The target is the NEAT domain of iron-regulated surface determinant protein H from Staphylococcus aureus: TADNWRPIDFQMKNDKGERQFYHYASTVEPATVIFTKTGPIIELGLKTASTWKKFEVYEGDKKLPVELVSYDSDKDYAYIRFPVSNGTREVKIVSSIEYGENIHEDYDYTLMVFAQPITNNPDDYVD

The starting binder is an antibody Fv: VH: EVQLVESGGGLVQPGGSLRLSCAASGFDIGGYNMNWVRQAPGKGLEWVSWISGIDGSTYYADSVKGRFTISRDNAKNSLSLQMNSLRDEDTAVYYCARRRLFWILDEDDVWGQGTTVTVSS VL: DIQMTQSPSSVSASVGDRVTITCRASQGISKFLAWYQQKPGKAPKFLIYAASKLASGVPSRFSGSGSGTDFTLTISSLQPEDFATYYCLQALNRPWTFGGGTKVEIK

Backbone model:
Amino acid sequence: TADNWRPIDFQMKNDKGERQFYHYASTVEPATVIFTKTGPIIELGLKTASTWKKFEVYEGDKKLPVELVSYDSDKDYAYIRFPVSNGTREVKIVSSIEYGENIHEDYDYTLMVFAQPITNNPDDYVD
Amino acid sequence: EVQLVESGGGLVQPGGSLRLSCAASGFDIGGYNMNWVRQAPGKGLEWVSWISGIDGSTYYADSVKGRFTISRDNAKNSLSLQMNSLRDEDTAVYYCARRRLFWILDEDDVWGQGTTVTVSS
Amino acid sequence: DIQMTQSPSSVSASVGDRVTITCRASQGISKFLAWYQQKPGKAPKFLIYAASKLASGVPSRFSGSGSGTDFTLTISSLQPEDFATYYCLQALNRPWTFGGGTKVEIK
């Protein structure tokens, strides 16, 4: 097993009460938590990367830095990273997508709710 | 107002060293990917180095790797580029730039005015 | 590394002309492409992001298109202030790389 990362399951709850991110776009599951000297970092894959117009992540009212780390051109997946505080259970996502000419999804927010509190210790995670 | 101001450029002999500074105002430098970009006289733009806003990881163009060091001082809200073993081909205007790397979160780039480094015998 | 090939290297044009500049990526970059304008002695100016979206304050005569590997910047009716060098930038994978530039000159 890897010493510096673990998979992390999550659920999306959008502002319309639906238990999914979008109808025409989605994420790679599970996400990855990466343990670093500065704290835990979440890596998340965005499917259909070309459809995303906006992707901002918040911890409470604090906007988190988001970094694109890789792109898989065969799958059109973009992998992003953002730091979270120790103990975080959820983040708020403000995002939007455009799929073709006539499909636009623009929620006020979506909650990404982790299956367990995020910590910076691999021993807190079950494989 | 968001601003970046470079300083520390000058004339230096080959093999010498120079330290560039970039002072940021209007935003916290620690939350962004920060970059040095250079432009040799009459030439195009070349990305020199950058430092991650999320974990402090650093990256360098092959042409400067091992000779240049990017660093960030969040308390002073400043970015630095230590340039060692300078060569004639390092002669350029050096720009400090805030880039949001993630196109989905597009905010306009912020660039400084540049500081000139001349490496000459 | 993703190589960005920009063409032409220069173009001579008159005020009012339609100018088209192309940029090709060595591998797919989706819509992760930006365009910059640079005038002599000045820092680059951000023009277009996400291949086709105009930055704040950029005139509507500028437009961008493309996805994947092939991208185009178009100036629909060239103005005197548009004589400059234009660069594309892939903003997807590290290291981020610029095209070689296209100088738009007065004919």

The site lies mostly on the target's β-strands. Heavy-chain CDR-H2 gathers around target E67, CDR-H3 reaches target W52 through F55, and the light chain covers target L68 and Y71. Numbering is sequential along each chain, and binder residues are marked heavy-chain or light-chain.

All structures and binding outcomes here are computed, not measured. Each mutant is built on and compared with the best design so far, the incumbent.

## Mutant 1: light-chain F32I

Light-chain F32, in CDR-L1, rests against target L68 and Y71. For predicted binding, F32I is very harmful, and the starting design stays. The mutant cannot be placed reliably on the target, so we can only infer that isoleucine fails to replace the ring's broad surface.

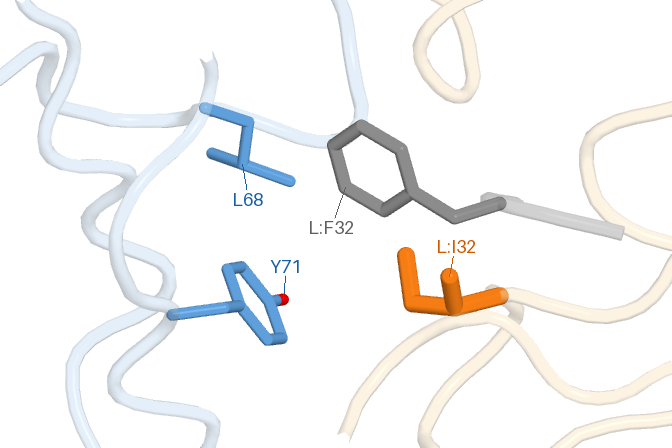
Light-chain F32I beside target L68 and Y71, with the old side chain gray, the new one orange and target residues blue. Each close-up shows one of several predicted models, with close polar atoms joined by dashes; some don't hold up in repeat predictions, and the text doesn't count them.

## Mutant 2: heavy-chain G53M+I104D

Heavy-chain G53 in CDR-H2 grazes target P65, while heavy-chain I104 in CDR-H3 lies along target W52 through F55. The computed verdict is beneficial, and this mutant becomes the incumbent. The methionine packs against target P65 and E67. The aspartate only brushes target K53, but neighboring heavy-chain W103 gains contact with target K53 and I80. Either mutation could be responsible.

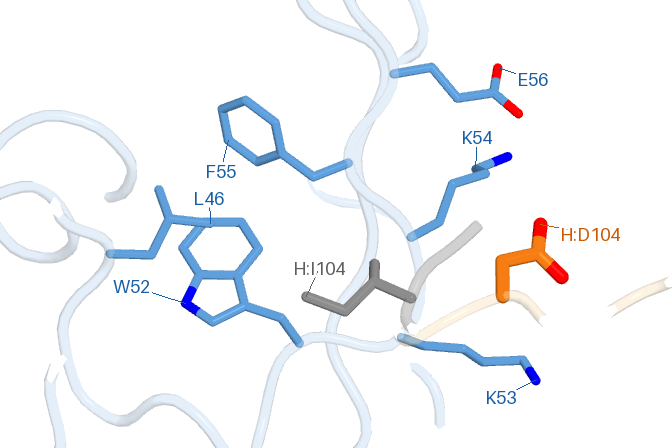
Heavy-chain I104D with target L46 and W52 through E56.

## Mutant 3: light-chain K31N

Light-chain K31 in CDR-L1 leans on target S50. With K31N, the binder is expected to bind less tightly, so lysine stays. Asparagine hardly reaches that serine, and light-chain R94 comes near the similarly charged target R81. The shorter side chain may give this edge of the interface less support.

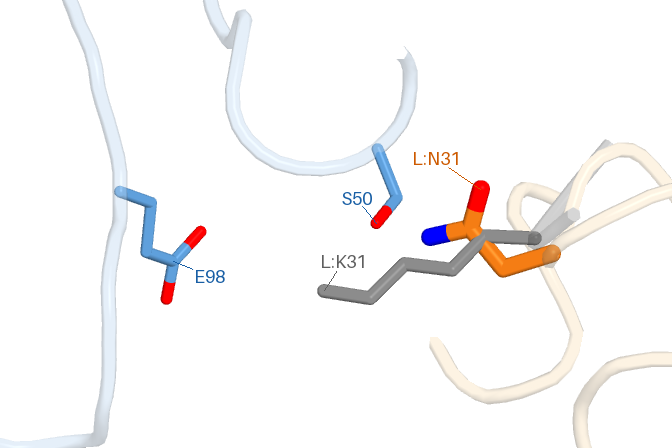
Light-chain K31N with target S50 and E98.

## Mutant 4: light-chain I29V

Light-chain I29 in CDR-L1 has only glancing contact with target Y71. Placed in the incumbent, I29V leaves predicted binding about where it was and is not kept. Valine grazes the same tyrosine, suggesting that the missing methyl group matters little.

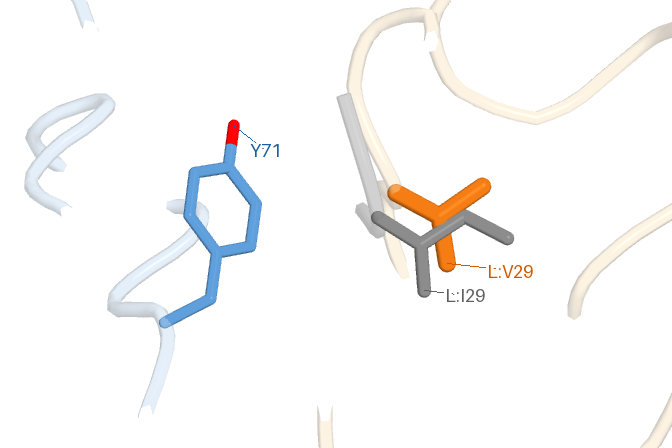
Light-chain I29V with target Y71.

## Mutant 5: light-chain L92M

Light-chain L92 in CDR-L3 sits against target L68 and Y71. With L92M in place, the modelled binder plausibly binds better, and the mutation is carried forward. Methionine keeps both partners, and heavy-chain L101 gains contact with target V66. A flexible, unbranched side chain may fit this hydrophobic patch more comfortably. The salt bridge from light-chain R94 to target E67 disappears, so it seems dispensable.

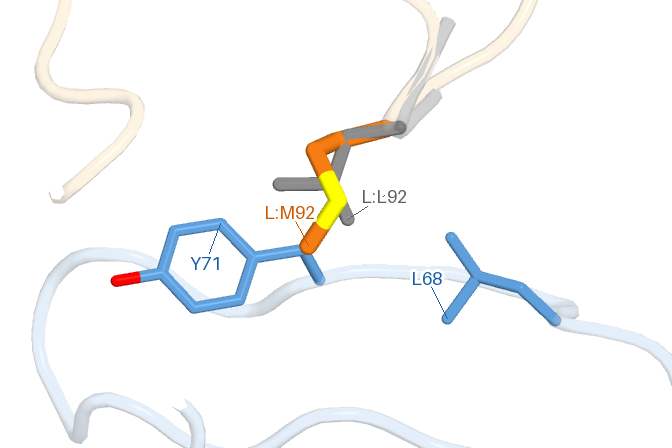
Light-chain L92M with target L68 and Y71.

## Mutant 6: heavy-chain D104I

Heavy-chain D104 now shares a backbone-to-backbone hydrogen bond with target K53, and its negative charge lies near target E98. Restoring isoleucine is predicted to impair binding, so aspartate stays. The hydrogen bond is lost, and heavy-chain W103 leaves target L46. Aspartate appears to help in its own right, perhaps by favoring a loop shape that pairs with the target strand.

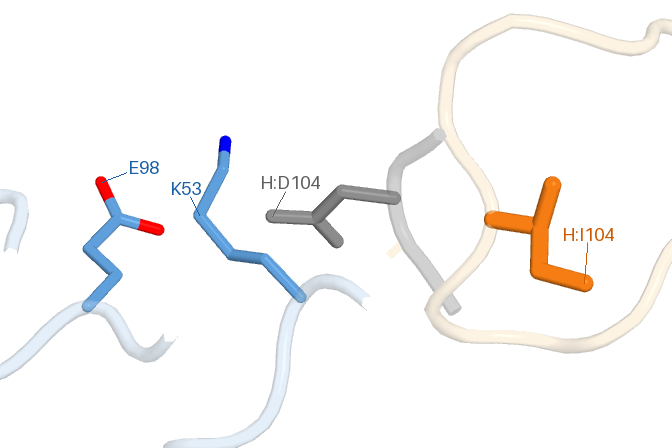
Heavy-chain D104I with target K53 and E98.

## Mutant 7: heavy-chain G31L+I54V

Heavy-chain G31 in CDR-H1 has no lasting target contact, whereas heavy-chain I54 in CDR-H2 nestles among target I41, P65, E67, R81 and P83. For predicted binding, the pair is harmful and is dropped. Leucine finds no partner, valine loses target P65, and heavy-chain W50 comes off target E67. Thinner packing is a possible cause, though the two mutations' effects are not separated here.

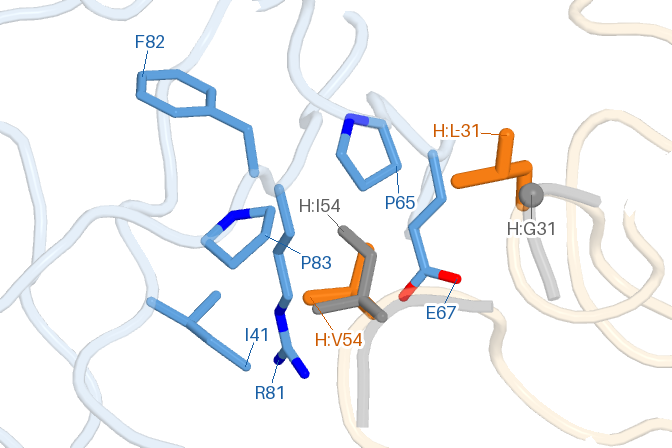
Heavy-chain G31L+I54V with target I41, P65, E67 and R81 through P83.

## Mutant 8: heavy-chain M53A

Heavy-chain M53 lies across target P65, V66 and E67. The computed verdict on M53A is inconsequential, and methionine remains. Alanine only skims target P65 and E67, while heavy-chain W103 gains a backbone hydrogen bond with target K54. Either the methionine's packing adds little, or the adjustment in CDR-H3 compensates.

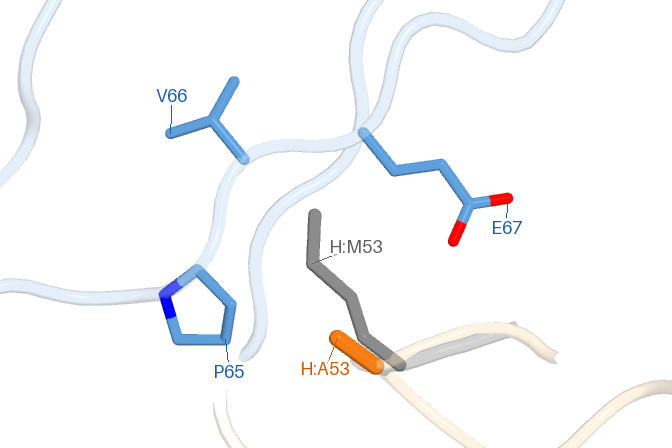
Heavy-chain M53A with target P65, V66 and E67.

## Mutant 9: light-chain S30L

Light-chain S30 in CDR-L1 contacts target Y71. With S30L, the binder is expected to bind much less tightly, and the incumbent stands. Leucine keeps that contact and adds target S50, but heavy-chain W50, M53 and I54 lose target E67, V66 and R81, respectively. Extra bulk at one edge probably displaces the binder at the other.

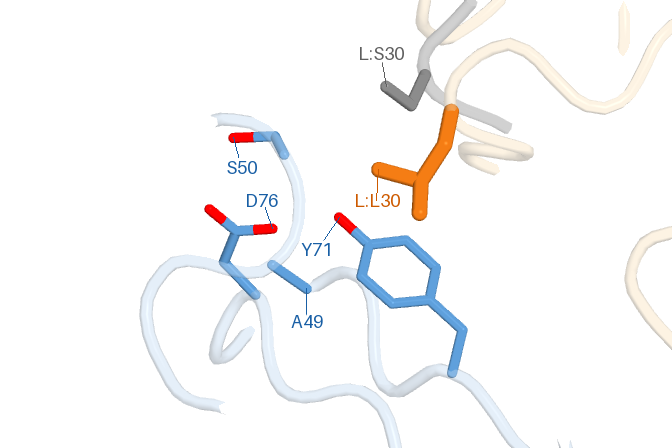
Light-chain S30L with target A49, S50, Y71 and D76, the old binder overlaid on the new pose.

## Mutant 10: heavy-chain I54V+D104I

Heavy-chain I54 occupies the patch around target I41 and P83, and heavy-chain D104 pairs with the backbone of target K53. Together, the mutations shift predicted binding unfavorably and are discarded. Valine retains only target I41 and E67. The new isoleucine touches target K53 and K54 but lacks the backbone bond. Both losses may contribute, although heavy-chain D104I is unfavorable even alone.

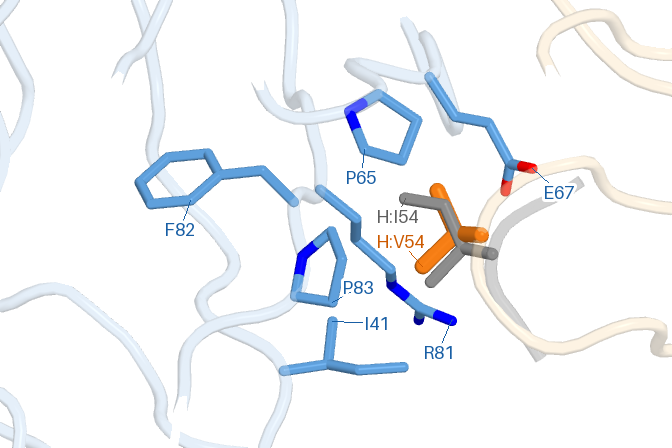
Heavy-chain I54V with target I41, P65, E67 and R81 through P83.

## Mutant 11: heavy-chain W50Y

Heavy-chain W50 in CDR-H2 presses against target E67. With W50Y, the modelled binder plausibly binds about as well, and tryptophan is retained. Tyrosine hydrogen-bonds to the same glutamate, which may offset the packing given up with the larger ring.

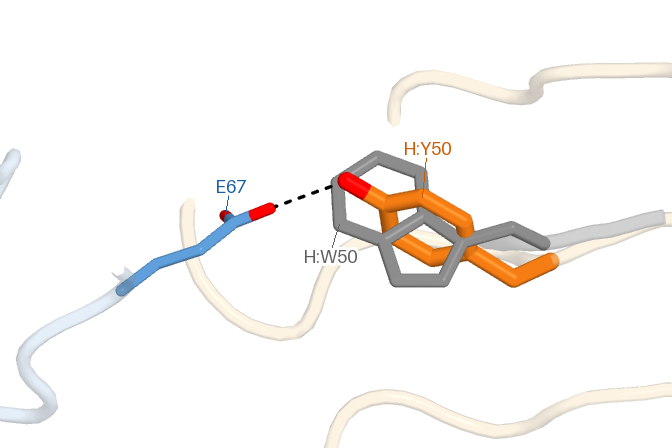
Heavy-chain W50Y with target E67.

## Mutant 12: heavy-chain N33H + light-chain R94V

Heavy-chain N33 in CDR-H1 just reaches target E67, and light-chain R94 in CDR-L3 brushes target L68 and V69. The pair is predicted to impair binding severely and is not kept. Histidine packs against target E67 and hydrogen-bonds to it, but heavy-chain W50 loses that residue, and the valine has no stable partner. The histidine may crowd CDR-H2, though removing the arginine could matter as much.

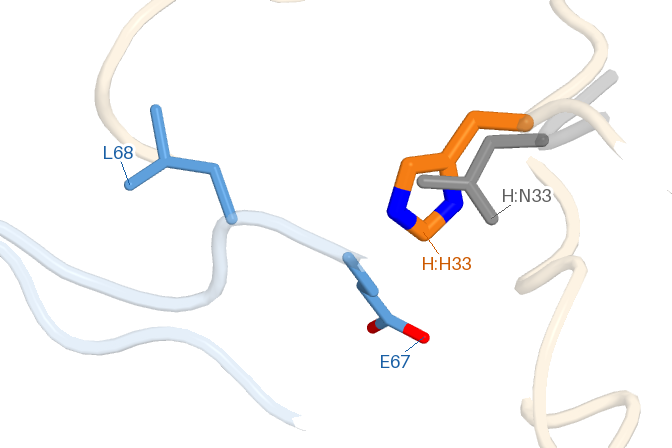
Heavy-chain N33H with target E67 and L68.

## Mutant 13: heavy-chain F102Y+D104E

In CDR-H3, heavy-chain F102 contacts target L68 and A78, while heavy-chain D104 bonds to the backbone of target K53. For predicted binding, the pair is inconsequential, and the incumbent stays. Tyrosine settles against target L46, L68 and I80. Glutamate lies along target W52 and K53, still near target E98. These conservative changes seem to trade one set of contacts for a comparable one.

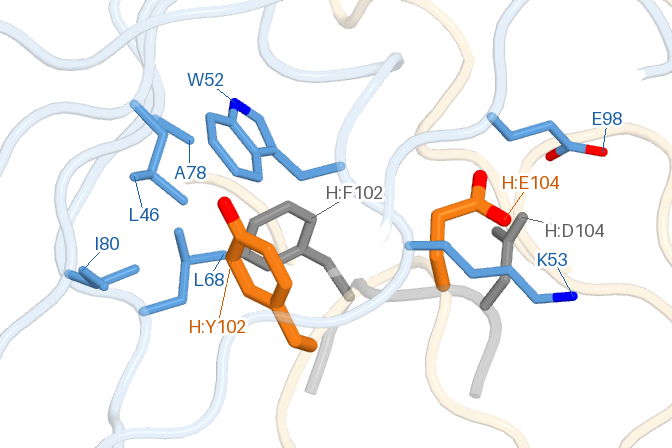
Heavy-chain F102Y+D104E with target L46, W52, K53, L68, A78, I80 and E98.

## Mutant 14: heavy-chain I54N+D104Y

Heavy-chain I54 covers a largely nonpolar patch including target I41, P65 and P83, and heavy-chain D104 holds the backbone of target K53. The computed verdict is strongly detrimental, and the pair is dropped. No dependable bound arrangement emerges, so contacts cannot explain the result. A polar amide on that patch and a bulky ring in CDR-H3 are both possible causes.

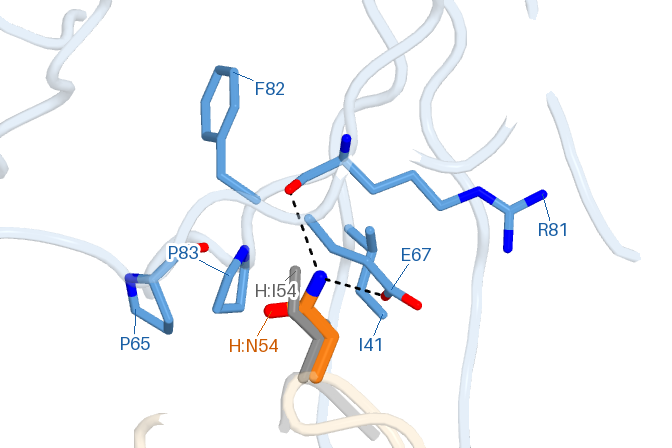
Heavy-chain I54N with target I41, P65, E67 and R81 through P83.

## Mutant 15: light-chain F32V

In the incumbent, light-chain F32 rests on the helical target residues A49 and S50. With F32V, binding is expected to be far weaker, so phenylalanine stays. Valine makes no consistent contact, and new salt bridges from light-chain K31 and R94 to target E98 and E67, respectively, do not rescue it. As with isoleucine, a smaller branched side chain apparently cannot stand in for the ring.

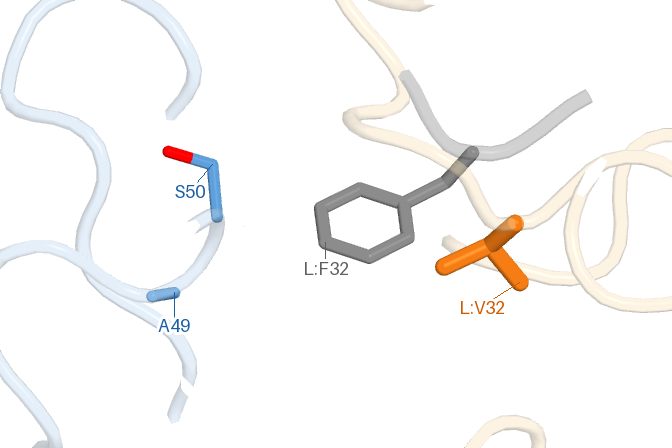
Light-chain F32V with target A49 and S50.

## Mutant 16: heavy-chain I54V

Heavy-chain I54 touches target I41, P65, E67, R81 and P83. On its own, I54V shifts predicted binding slightly for the worse and is not adopted. Valine loses target P65 and R81, consistent with slightly underfilling the patch. Mutants 7 and 10 fare worse than this, suggesting that their other mutations add to the cost.

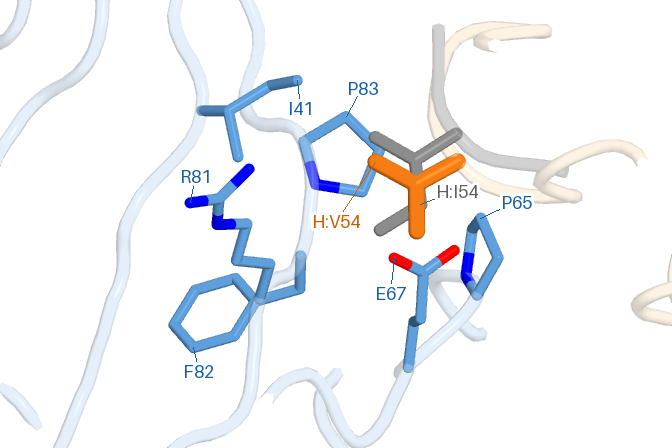
Heavy-chain I54V with target I41, P65, E67 and R81 through P83.

## Mutant 17: heavy-chain F102H

Heavy-chain F102 sits against target L68 and A78. With F102H, the modelled binder plausibly binds worse, and the incumbent holds. Histidine leaves both residues for target K54, while heavy-chain D104 gains a salt bridge with target K53. The smaller, more polar ring probably suits the hydrophobic surface less well than phenylalanine or tyrosine does.

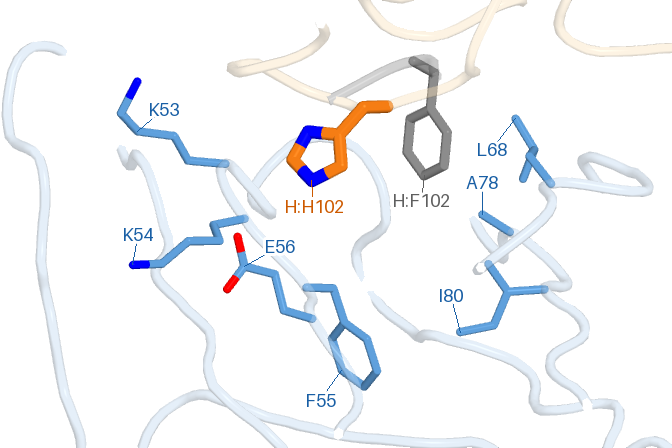
Heavy-chain F102H with target K53 through E56, L68, A78 and I80.

## Mutant 18: heavy-chain N33S

Heavy-chain N33 makes only marginal contact with target E67. N33S is predicted to improve binding, and this mutant becomes the incumbent. Serine hydrogen-bonds to that glutamate, as does the backbone of heavy-chain M53, and heavy-chain L105 gains a backbone bond with target K53. Histidine also bonds to target E67 in mutant 12, so serine's advantage may lie in doing so without crowding its neighbors.

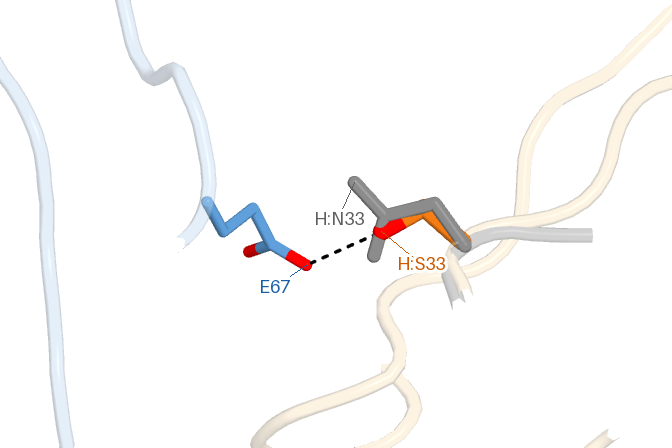
Heavy-chain N33S with target E67.

## What the target asks of a binder

The best design carries heavy-chain N33S+G53M+I104D and light-chain L92M. It is predicted to bind far better than the start, with a confidently modelled interface.

Its sequence is: VH: EVQLVESGGGLVQPGGSLRLSCAASGFDIGGYSMNWVRQAPGKGLEWVSWISMIDGSTYYADSVKGRFTISRDNAKNSLSLQMNSLRDEDTAVYYCARRRLFWDLDEDDVWGQGTTVTVSS VL: DIQMTQSPSSVSASVGDRVTITCRASQGISKFLAWYQQKPGKAPKFLIYAASKLASGVPSRFSGSGSGTDFTLTISSLQPEDFATYYCLQAMNRPWTFGGGTKVEIK

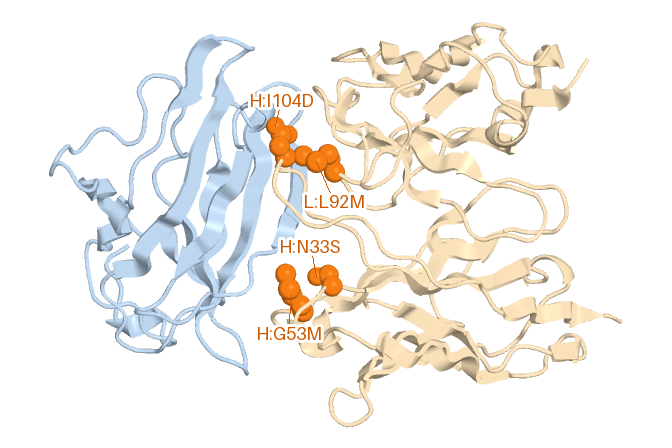
The final complex, with the target pale blue, the binder pale orange and side chains that differ from the start as orange spheres.

The predictions favor surrounding target E67 with small hydrogen-bond donors, here heavy-chain S33 and S52, alongside tryptophan or tyrosine at heavy-chain position 50. Isoleucine at heavy-chain position 54 suits the adjacent nonpolar patch slightly better than valine, while heavy-chain position 53 accepts methionine or alanine.

In CDR-H3, they favor a largely hydrophobic ring at heavy-chain position 102 against target L68, with heavy-chain W103 lying along target K53 through F55. The backbones of heavy-chain D104 and L105 pair with target K53, and that aspartate is preferred to isoleucine. On the light-chain side, they favor small S30, long K31, aromatic F32 and flexible M92, which together cover target A49, S50, L68 and Y71.

The changes to avoid, by these predictions, are smaller aliphatic residues at light-chain position 32, leucine's bulk at light-chain position 30, asparagine at light-chain position 31 and histidine at heavy-chain position 102. An added contact or salt bridge seems worth little when it comes at the cost of packing across the rest of the site.